User: What surface does this nanobody cover on its target, a putative pyridoxamine 5'-phosphate oxidase domain-containing protein from Geobacteraceae?

Target: MKLAELFPEGGRGIIATADAKGVVNQAVFAVPHVINEETLAWGFSEGRSLLNLRENPQASYLYLAPTRGYSGWRLTLTAKKEEREGEVLVSIREGARDAAGPQAGAALAAVVYFKVDEVRPLM

Starting nanobody: EVQLVESGGGLVQPGRSLTLSCAASGSNIKYFANGWYRQAPGKQRELVAAIFVDIKNYADSVKGRFTISRDNAKNSIYLQMNSLRPEDTALYYCARESRGGYSLYYWGQGTQVTVSS

Backbone model:
């Protein structure tokens, strides 16, 4: 199954990260940008999730499809690259500004690229 | 209001080419993921090609034959379809993904491509 096909319209996503001591944080995350068949990216604000990834590159993304029940996907991820400038980050910031206003765009500090280590059904 | 209008479909013989166009209005498509999807009778809608920034993704069935592109000045997305086959027959949709905490798509009404000898 292609990565771009995993996230149908209307679902919800949650990313989980942990610091070096294993203290977990969760955040609501929109559908990722699919870079290629093994790489996803999201914009991150300064905050606990981004700080965690600098200490511990492991992450998990849970996507709940917009159907009744528990359809969706669990992705095991490893953070590989953080960019604090560049065309991808600019596009993500401008998209957030268009959708949610200038402060939402300005709050995005970095784009983080993740290798997809595993894709599992939610149930 | 975001609107997407597809054009360029038609009836063509196998081996021929078509260019599909998608004109967007109501927002700047430059900052979003954009794509072409298709739906054949009795089948689910499937991704054909997607573009984000300069990153392009294609369905395996169209790689090497189809090319997605974007013209930011015209706020438009294109699909160049070469070496068309009968199995490419479908209703082709343009889509734009929106961000803001939800995965939202804006869809056009579709343009029919029929490949028949």
């Amino acid at each position: 199954m292609k990565l771009a096909e995993l996230f149908p319209e209307g679902g919800r996503g949650i990313i989980a990260t942990a610091d070096a001591k294993g203290v977990v944080n969760q955040a609501v995350f929109a559908v990722p940008h699919v870079i290629n068949e093994e790489t996803l990216a999201w914009g991150f604000s300064e905050g606990r999730s981004l700080l965690n990834l600098r200490e511990n590159p492991q992450a998990s993304y849970l996507y709940l499809a917009p159907t009744r029940g528990y359809s969706g996907w669990r992705l095991t991820l490893t953070a590989k690259k953080e960019e604090r400038e560049g065309e991808v980050l600019v596009s993500i910031r401008e998209g957030a500004r268009d959708a949610a206003g200038p402060q939402a765009g300005a709050a995005l500090a970095a784009v983080v690229y993740f290798k997809v280590d595993e894709v599992r059904p939610l149930m | 209001e975001v609107q997407l209008v597809e054009s360029g479909g038609g009836l063509v013989q196998p081996g021929r080419s078509l260019t599909l166009s998608c004109a967007a209005s109501g927002s700047n498509i430059k900052y979003f993921a954009n794509g072409w999807y298709r739906q054949a009778p009795g089948k689910q809608r499937e991704l054909v090609a997607a573009i984000f920034v300069d990153i392009k993704n294609y369905a395996d069935s169209v790689k090497g034959r189809f090319t997605i592109s974007r013209d930011n000045a015209k706020n438009s997305i294109y699909l160049q379809m070469n070496s068309l086959r009968p199995e490419d027959t479908a209703l082709y949709y343009c889509a734009r993904e929106s961000r803001g905490g939800y995965s939202l798509y804006y869809w056009g009404q579709g343009t029919q491509v029929t490949v028949s000898s």

Reply: It covers a helix, a neighboring strand and the N-terminal region. Numbering each chain sequentially, binder Tyr31 and Phe32 rest on the helix around target Gly95, while CDR2 spans from that helix to target His33 through Ile35. CDR3 reaches the loops around target Glu9 and Val31. Every verdict on binding here comes from scoring the interface of a predicted structure, so neither structures nor outcomes are measured.

User: What does Phe52→Thr + Ala59→Gly do?

Reply: It is predicted to be very harmful, so the starting sequence remains the working design. Phe52 nestles against target His33, Ser91 and Ile92, while Ala59 has no stable contact. The variant cannot be placed reliably; losing the ring is a plausible cause.

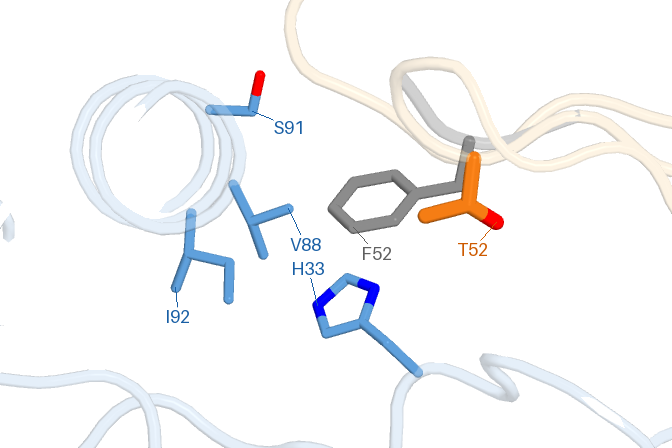
Phe52→Thr is overlaid on the earlier pose, with the old side chain gray, the new one orange and target His33, Val88, Ser91 and Ile92 blue. These views use one predicted model apiece and draw its polar contacts as dashes; the text counts only contacts that most of the models share.

User: And Asn57→Leu + Ser103→Gly?

Reply: This pair is expected to help and becomes the working design. In CDR2, Leu57 exchanges a hydrogen bond to the target Val34 backbone for nonpolar packing with Met1 and Val34. In CDR3, Gly103 gives up a backbone bond to target Gly10 and only grazes the surface. Either substitution could supply the gain.

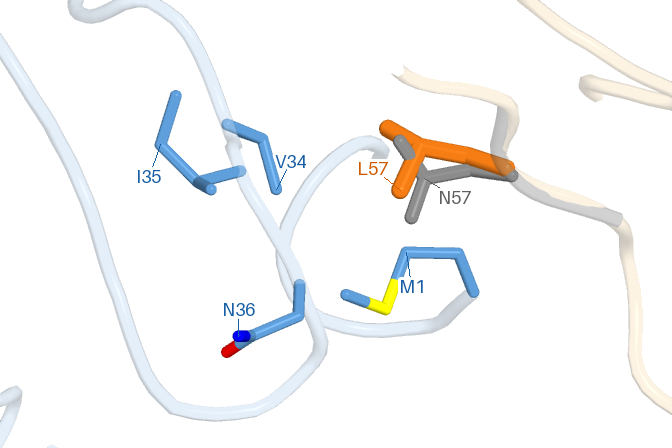
Asn57→Leu is shown beside target Met1 and Val34.

User: How about Ser27→Glu + Tyr105→Gly?

Reply: That design is inferior by the score and is dropped. Glu27 brings a negative charge near target Asp98, and Gly105 keeps a backbone hydrogen bond to target Glu9 but loses the ring's packing there. Both may contribute.

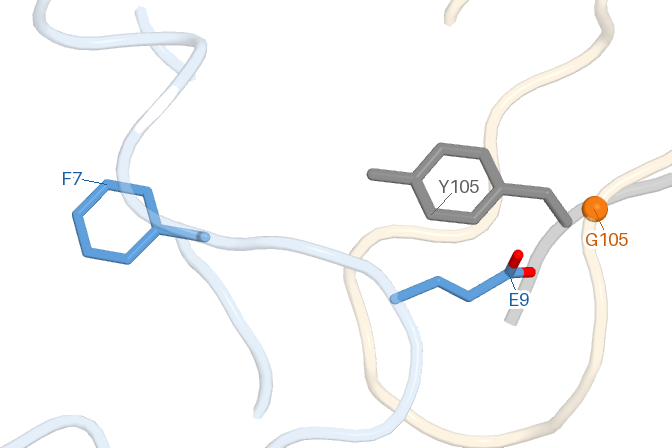
Tyr105→Gly is shown with target Phe7 and Glu9.

User: What about Leu57→Phe?

Reply: It is predicted to be strongly deleterious, so leucine stays. The ring leaves target Met1 and lies along Val34, Ile35 and Asn36, while binder Asp60 gains a salt bridge to target Lys2. Leucine's smaller, branched shape probably fits better.

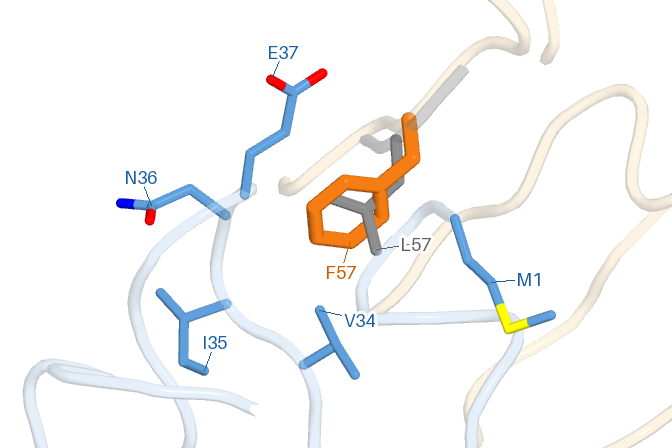
Leu57→Phe appears with target Met1 and Val34 through Glu37.

User: How does Val53→Tyr + Tyr102→Trp fare?

Reply: It is expected to hurt badly and is set aside. Val53 sits against target Glu87 and Val88, whereas Tyr102 has no consistent partner in the working design. Tyrosine at 53 might crowd the helix, but there is no dependable pose to check.

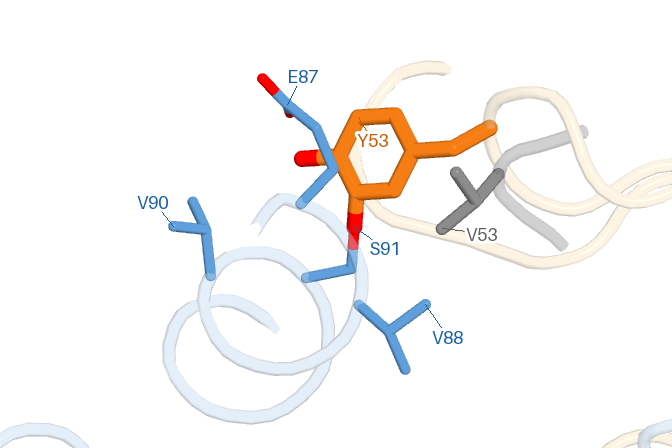
Val53→Tyr is shown near target Glu87, Val88 and Ser91.

User: And Ile55→His?

Reply: The substitution is predicted to be neutral, and Ile55 stays. Both side chains lean on target Ile35, which suggests that this CDR2 contact tolerates some polarity.

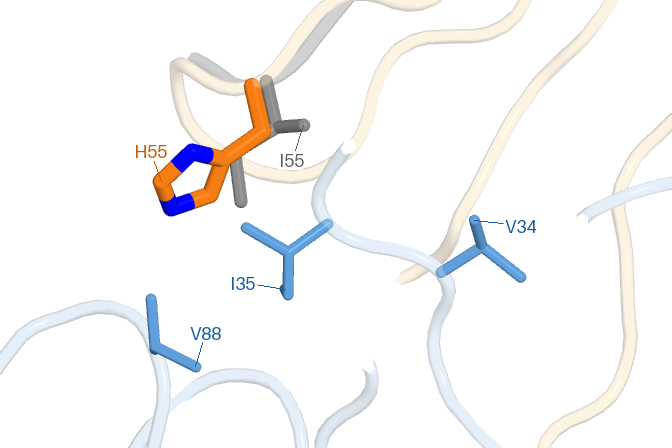
Ile55→His appears beside target Val34, Ile35 and Val88.

User: What happens with Gly101→Trp?

Reply: It is predicted to be beneficial and joins the working design. Glycine only brushes target Gly11, Ala30 and Val31, whereas tryptophan reaches target Val28, probably burying more nonpolar surface. Binder Trp107 also gains packing against target Glu9.

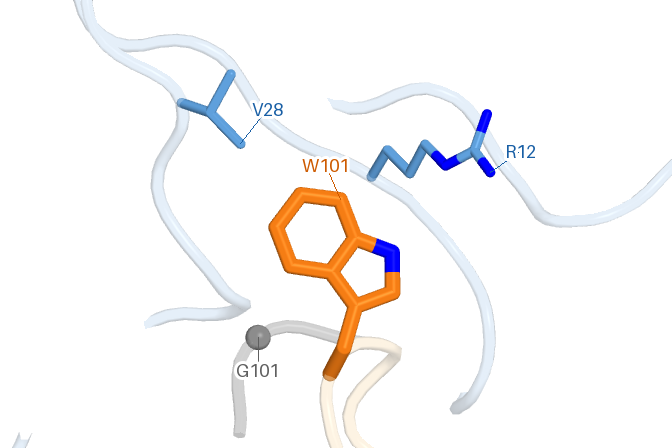
Gly101→Trp is shown with target Arg12 and Val28, the old binder overlaid on the new pose.

User: What about Arg99→Leu + Gly103→Ala?

Reply: The pair is predicted to be harmful and is not kept. Arg99 has no persistent contact here, while Leu99 meets target Gly95 and Ala96. Ala103 adds packing and backbone bonds to target Gly10 and Gly11. Losses elsewhere may outweigh these gains: binder Leu47 leaves target Met1, and binder Tyr102 loses its backbone bond to Gly10.

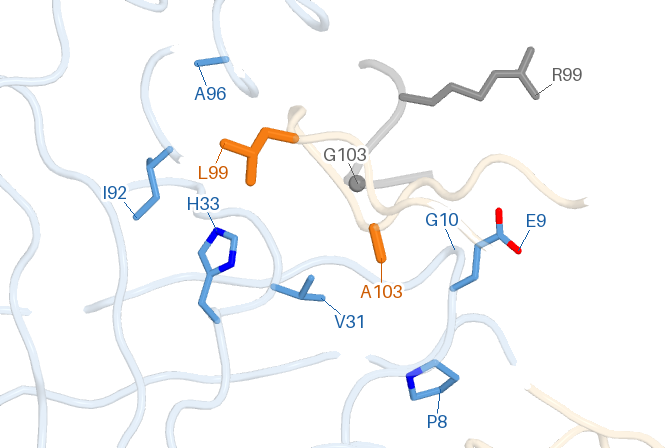
Arg99→Leu + Gly103→Ala is overlaid near target Glu9, Gly10, Val31 and Ala96.

User: And Arg99→Leu alone?

Reply: It is far inferior by the score, so arginine stays. Leucine touches target His33 and Ile92, and binder Trp107 loses its packing with target Glu9, which hardly explains so large a drop. Comparison with the previous design suggests that Ala103 softens the damage.

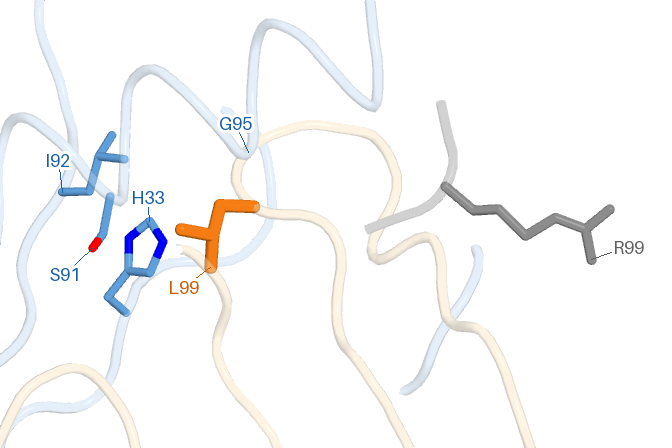
Arg99→Leu is overlaid beside target His33, Ile92 and Gly95.

User: What does Asn34→Gly + Trp101→Lys do?

Reply: This design is expected to hurt and is dropped. Lys101 trades target Val28 for packing against Phe29 and a backbone bond to Ala30, while binder Tyr102 and Tyr105 lose bonds to target Gly10 and Glu9. Binder position 34 has no stable contact either way, so any effect there is probably indirect.

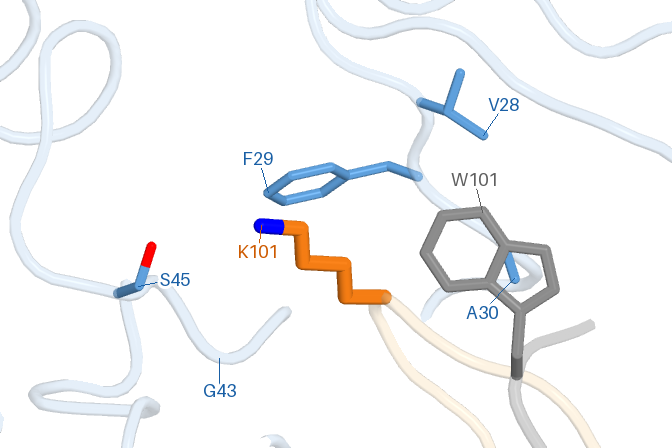
Trp101→Lys is overlaid near target Val28, Phe29 and Ala30.

User: How about Trp101→Lys + Gly103→Ala?

Reply: It is superior by the score and becomes the working design. Lys101 again engages target Phe29 and Ala30, Ala103 makes only light contact, and binder Ser98 gains a hydrogen bond to the target Gly95 backbone. The same bonds to target Gly10 and Glu9 disappear. Since both designs carry lysine, the difference lies in adding Ala103, keeping Asn34, or both.

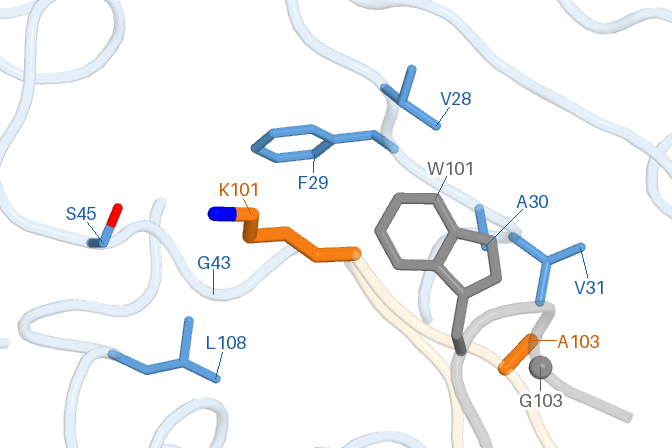
Trp101→Lys + Gly103→Ala is overlaid beside target Val28 through Val31.

User: And Ser98→Tyr?

Reply: It is predicted to be deleterious, so serine stays. Tyrosine spreads over target Gly95, Ala96 and Ala99 but forfeits serine's hydrogen bonds to Gly95 and Asp98. A small polar group seems better suited to this stretch of helix.

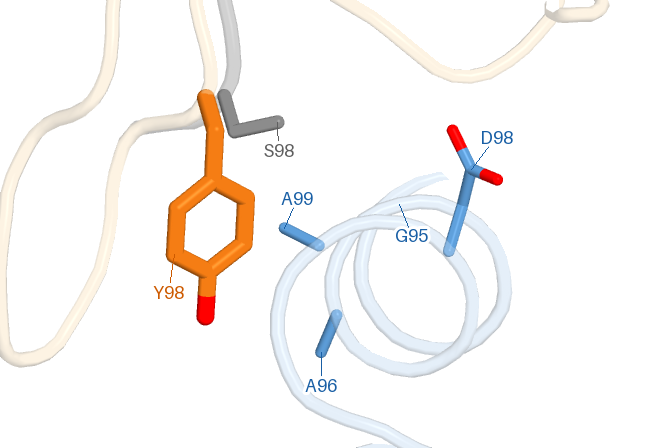
Ser98→Tyr is shown with target Gly95, Ala96, Asp98 and Ala99.

User: What happens with Arg99→Val + Ala103→Val?

Reply: The pair is expected to hurt greatly and is discarded. In this working design, Arg99 lies along target Val31 through His33 and hydrogen bonds to the Pro32 backbone. Val99 touches target His33 and Gly95 without that bond. Val103 presses on target Ala30 and Val31, and binder Ser98 loses its hold on Gly95, so the branched side chains may distort CDR3.

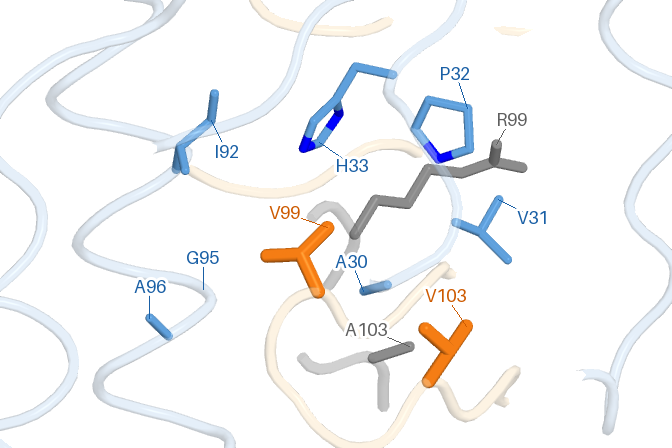
Arg99→Val + Ala103→Val appears with target Ala30 through His33 and Gly95.

User: How does Lys101→Tyr + Tyr102→Leu fare?

Reply: It is inferior by the score and is not carried forward. The pose shifts: position 101 moves from target Phe29 and Ala30 to Val28, and position 102 leaves target Ala96, Ala100 and Ala104 for Arg12. New backbone bonds around target Gly10 apparently do not compensate.

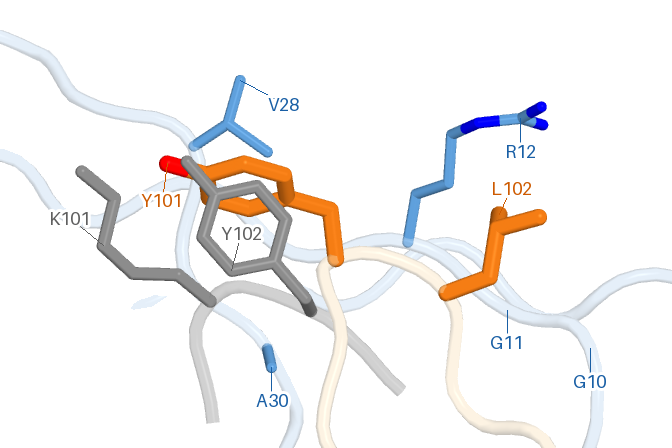
Lys101→Tyr + Tyr102→Leu is overlaid near target Arg12, Val28 and Ala30.

User: What about Tyr31→Trp + Phe52→Val?

Reply: This is predicted to be very harmful, and the working design stands. Tyr31 rests on target Val90 and Glu94, and Phe52 on target His33, Val88 and Ser91. No trustworthy pose emerges, perhaps because valine cannot bridge strand and helix, though the bulkier Trp31 may also matter.

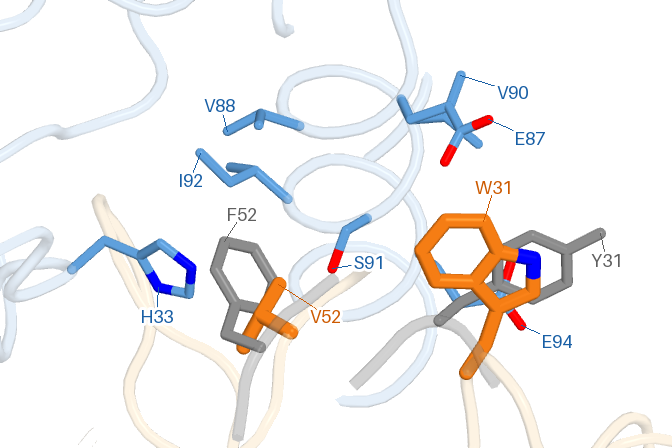
Tyr31→Trp + Phe52→Val is shown with target His33, Val88, Val90 and Glu94.

User: And Val53→Thr + Tyr105→Asp?

Reply: That design is far inferior by the score and is dropped. Val53 contacts target Glu87 and Val88, and Tyr105 covers target Glu9 and Val31. The variant's placement is uncertain, but a hydroxyl beside Val88 and a negative charge beside Glu9 could each be costly.

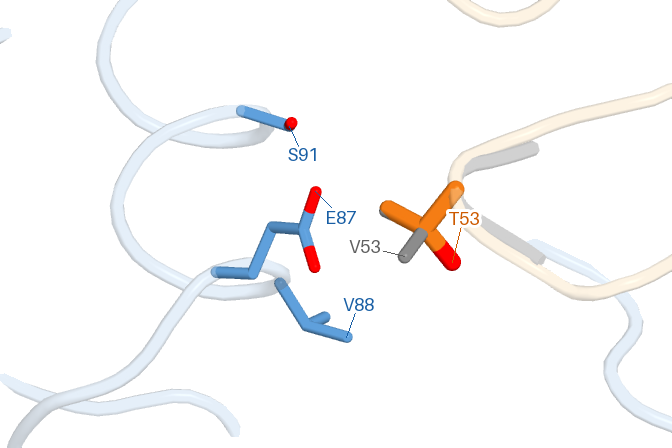
Val53→Thr is overlaid on the earlier pose with target Glu87, Val88 and Ser91.

User: What does Leu57→Asn + Glu97→Tyr do?

Reply: It is predicted to be strongly deleterious, so neither is kept. Asn57 recovers its bond to target Val34 but leaves Met1, and binder Asp60 swaps its Met1 hydrogen bond for a salt bridge to target Lys2, also nearing the like charge of target Glu5. Position 97 has no stable contact either way, though tyrosine could reshape CDR3.

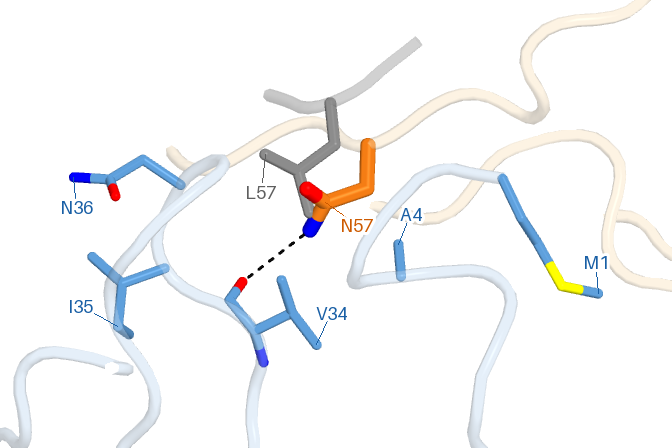
Leu57→Asn appears beside target Met1, Ala4 and Val34.

User: How about Phe52→Asn + Leu104→Val?

Reply: The pair is expected to hurt severely and is set aside. It removes the ring beside target His33 and shortens a side chain resting on target Asp98 and Ala99, leaving no reliable pose. Every design replacing Phe52 fares this way, although each carries a second substitution.

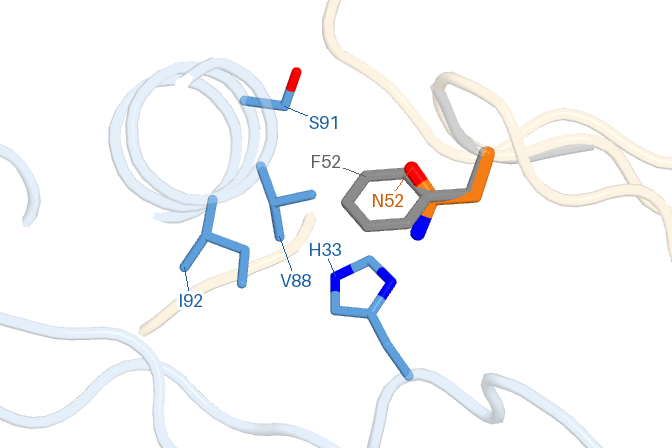
Phe52→Asn is overlaid on the earlier pose with target His33, Val88 and Ser91.

User: Which design is best overall?

Reply: The one carrying Asn57→Leu + Gly101→Lys + Ser103→Ala relative to the start. It is far superior to the starting nanobody by the score, and its interface is predicted with confidence.

Final nanobody: EVQLVESGGGLVQPGRSLTLSCAASGSNIKYFANGWYRQAPGKQRELVAAIFVDIKLYADSVKGRFTISRDNAKNSIYLQMNSLRPEDTALYYCARESRGKYALYYWGQGTQVTVSS

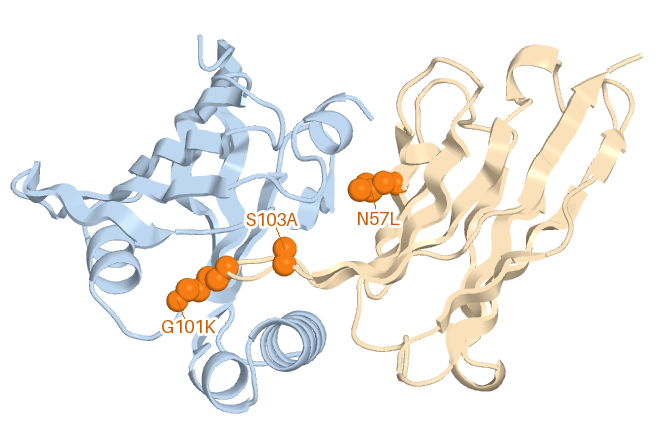
The whole final complex shows the target in pale blue, the binder in pale orange and side chains that differ from the start as orange spheres.

User: What does this target want from a binder?

Reply: The predictions favor aromatic and nonpolar cover for the target helix, from binder Tyr31, Phe32, Val53 and Leu104, with Phe52 bridging to target His33. They prefer leucine to phenylalanine at binder position 57, beside target Met1 and Val34, while position 55 accepts isoleucine or histidine.

In CDR3, they favor a small hydrogen-bonding Ser98 and a long Arg99 that reaches the target Pro32 backbone. Lys101, paired with Ala103, lies against target Phe29 and bonds through its backbone to Ala30. Binder Tyr102 covers an alanine-rich patch, and Tyr105 covers target Glu9 and Val31.

The predictions argue directly against tyrosine at 98 and leucine at 99. Less certainly, because the evidence comes from paired substitutions, they favor keeping Val53 and the rings at 52 and 105, and avoiding acidic side chains near target Glu9 or Asp98.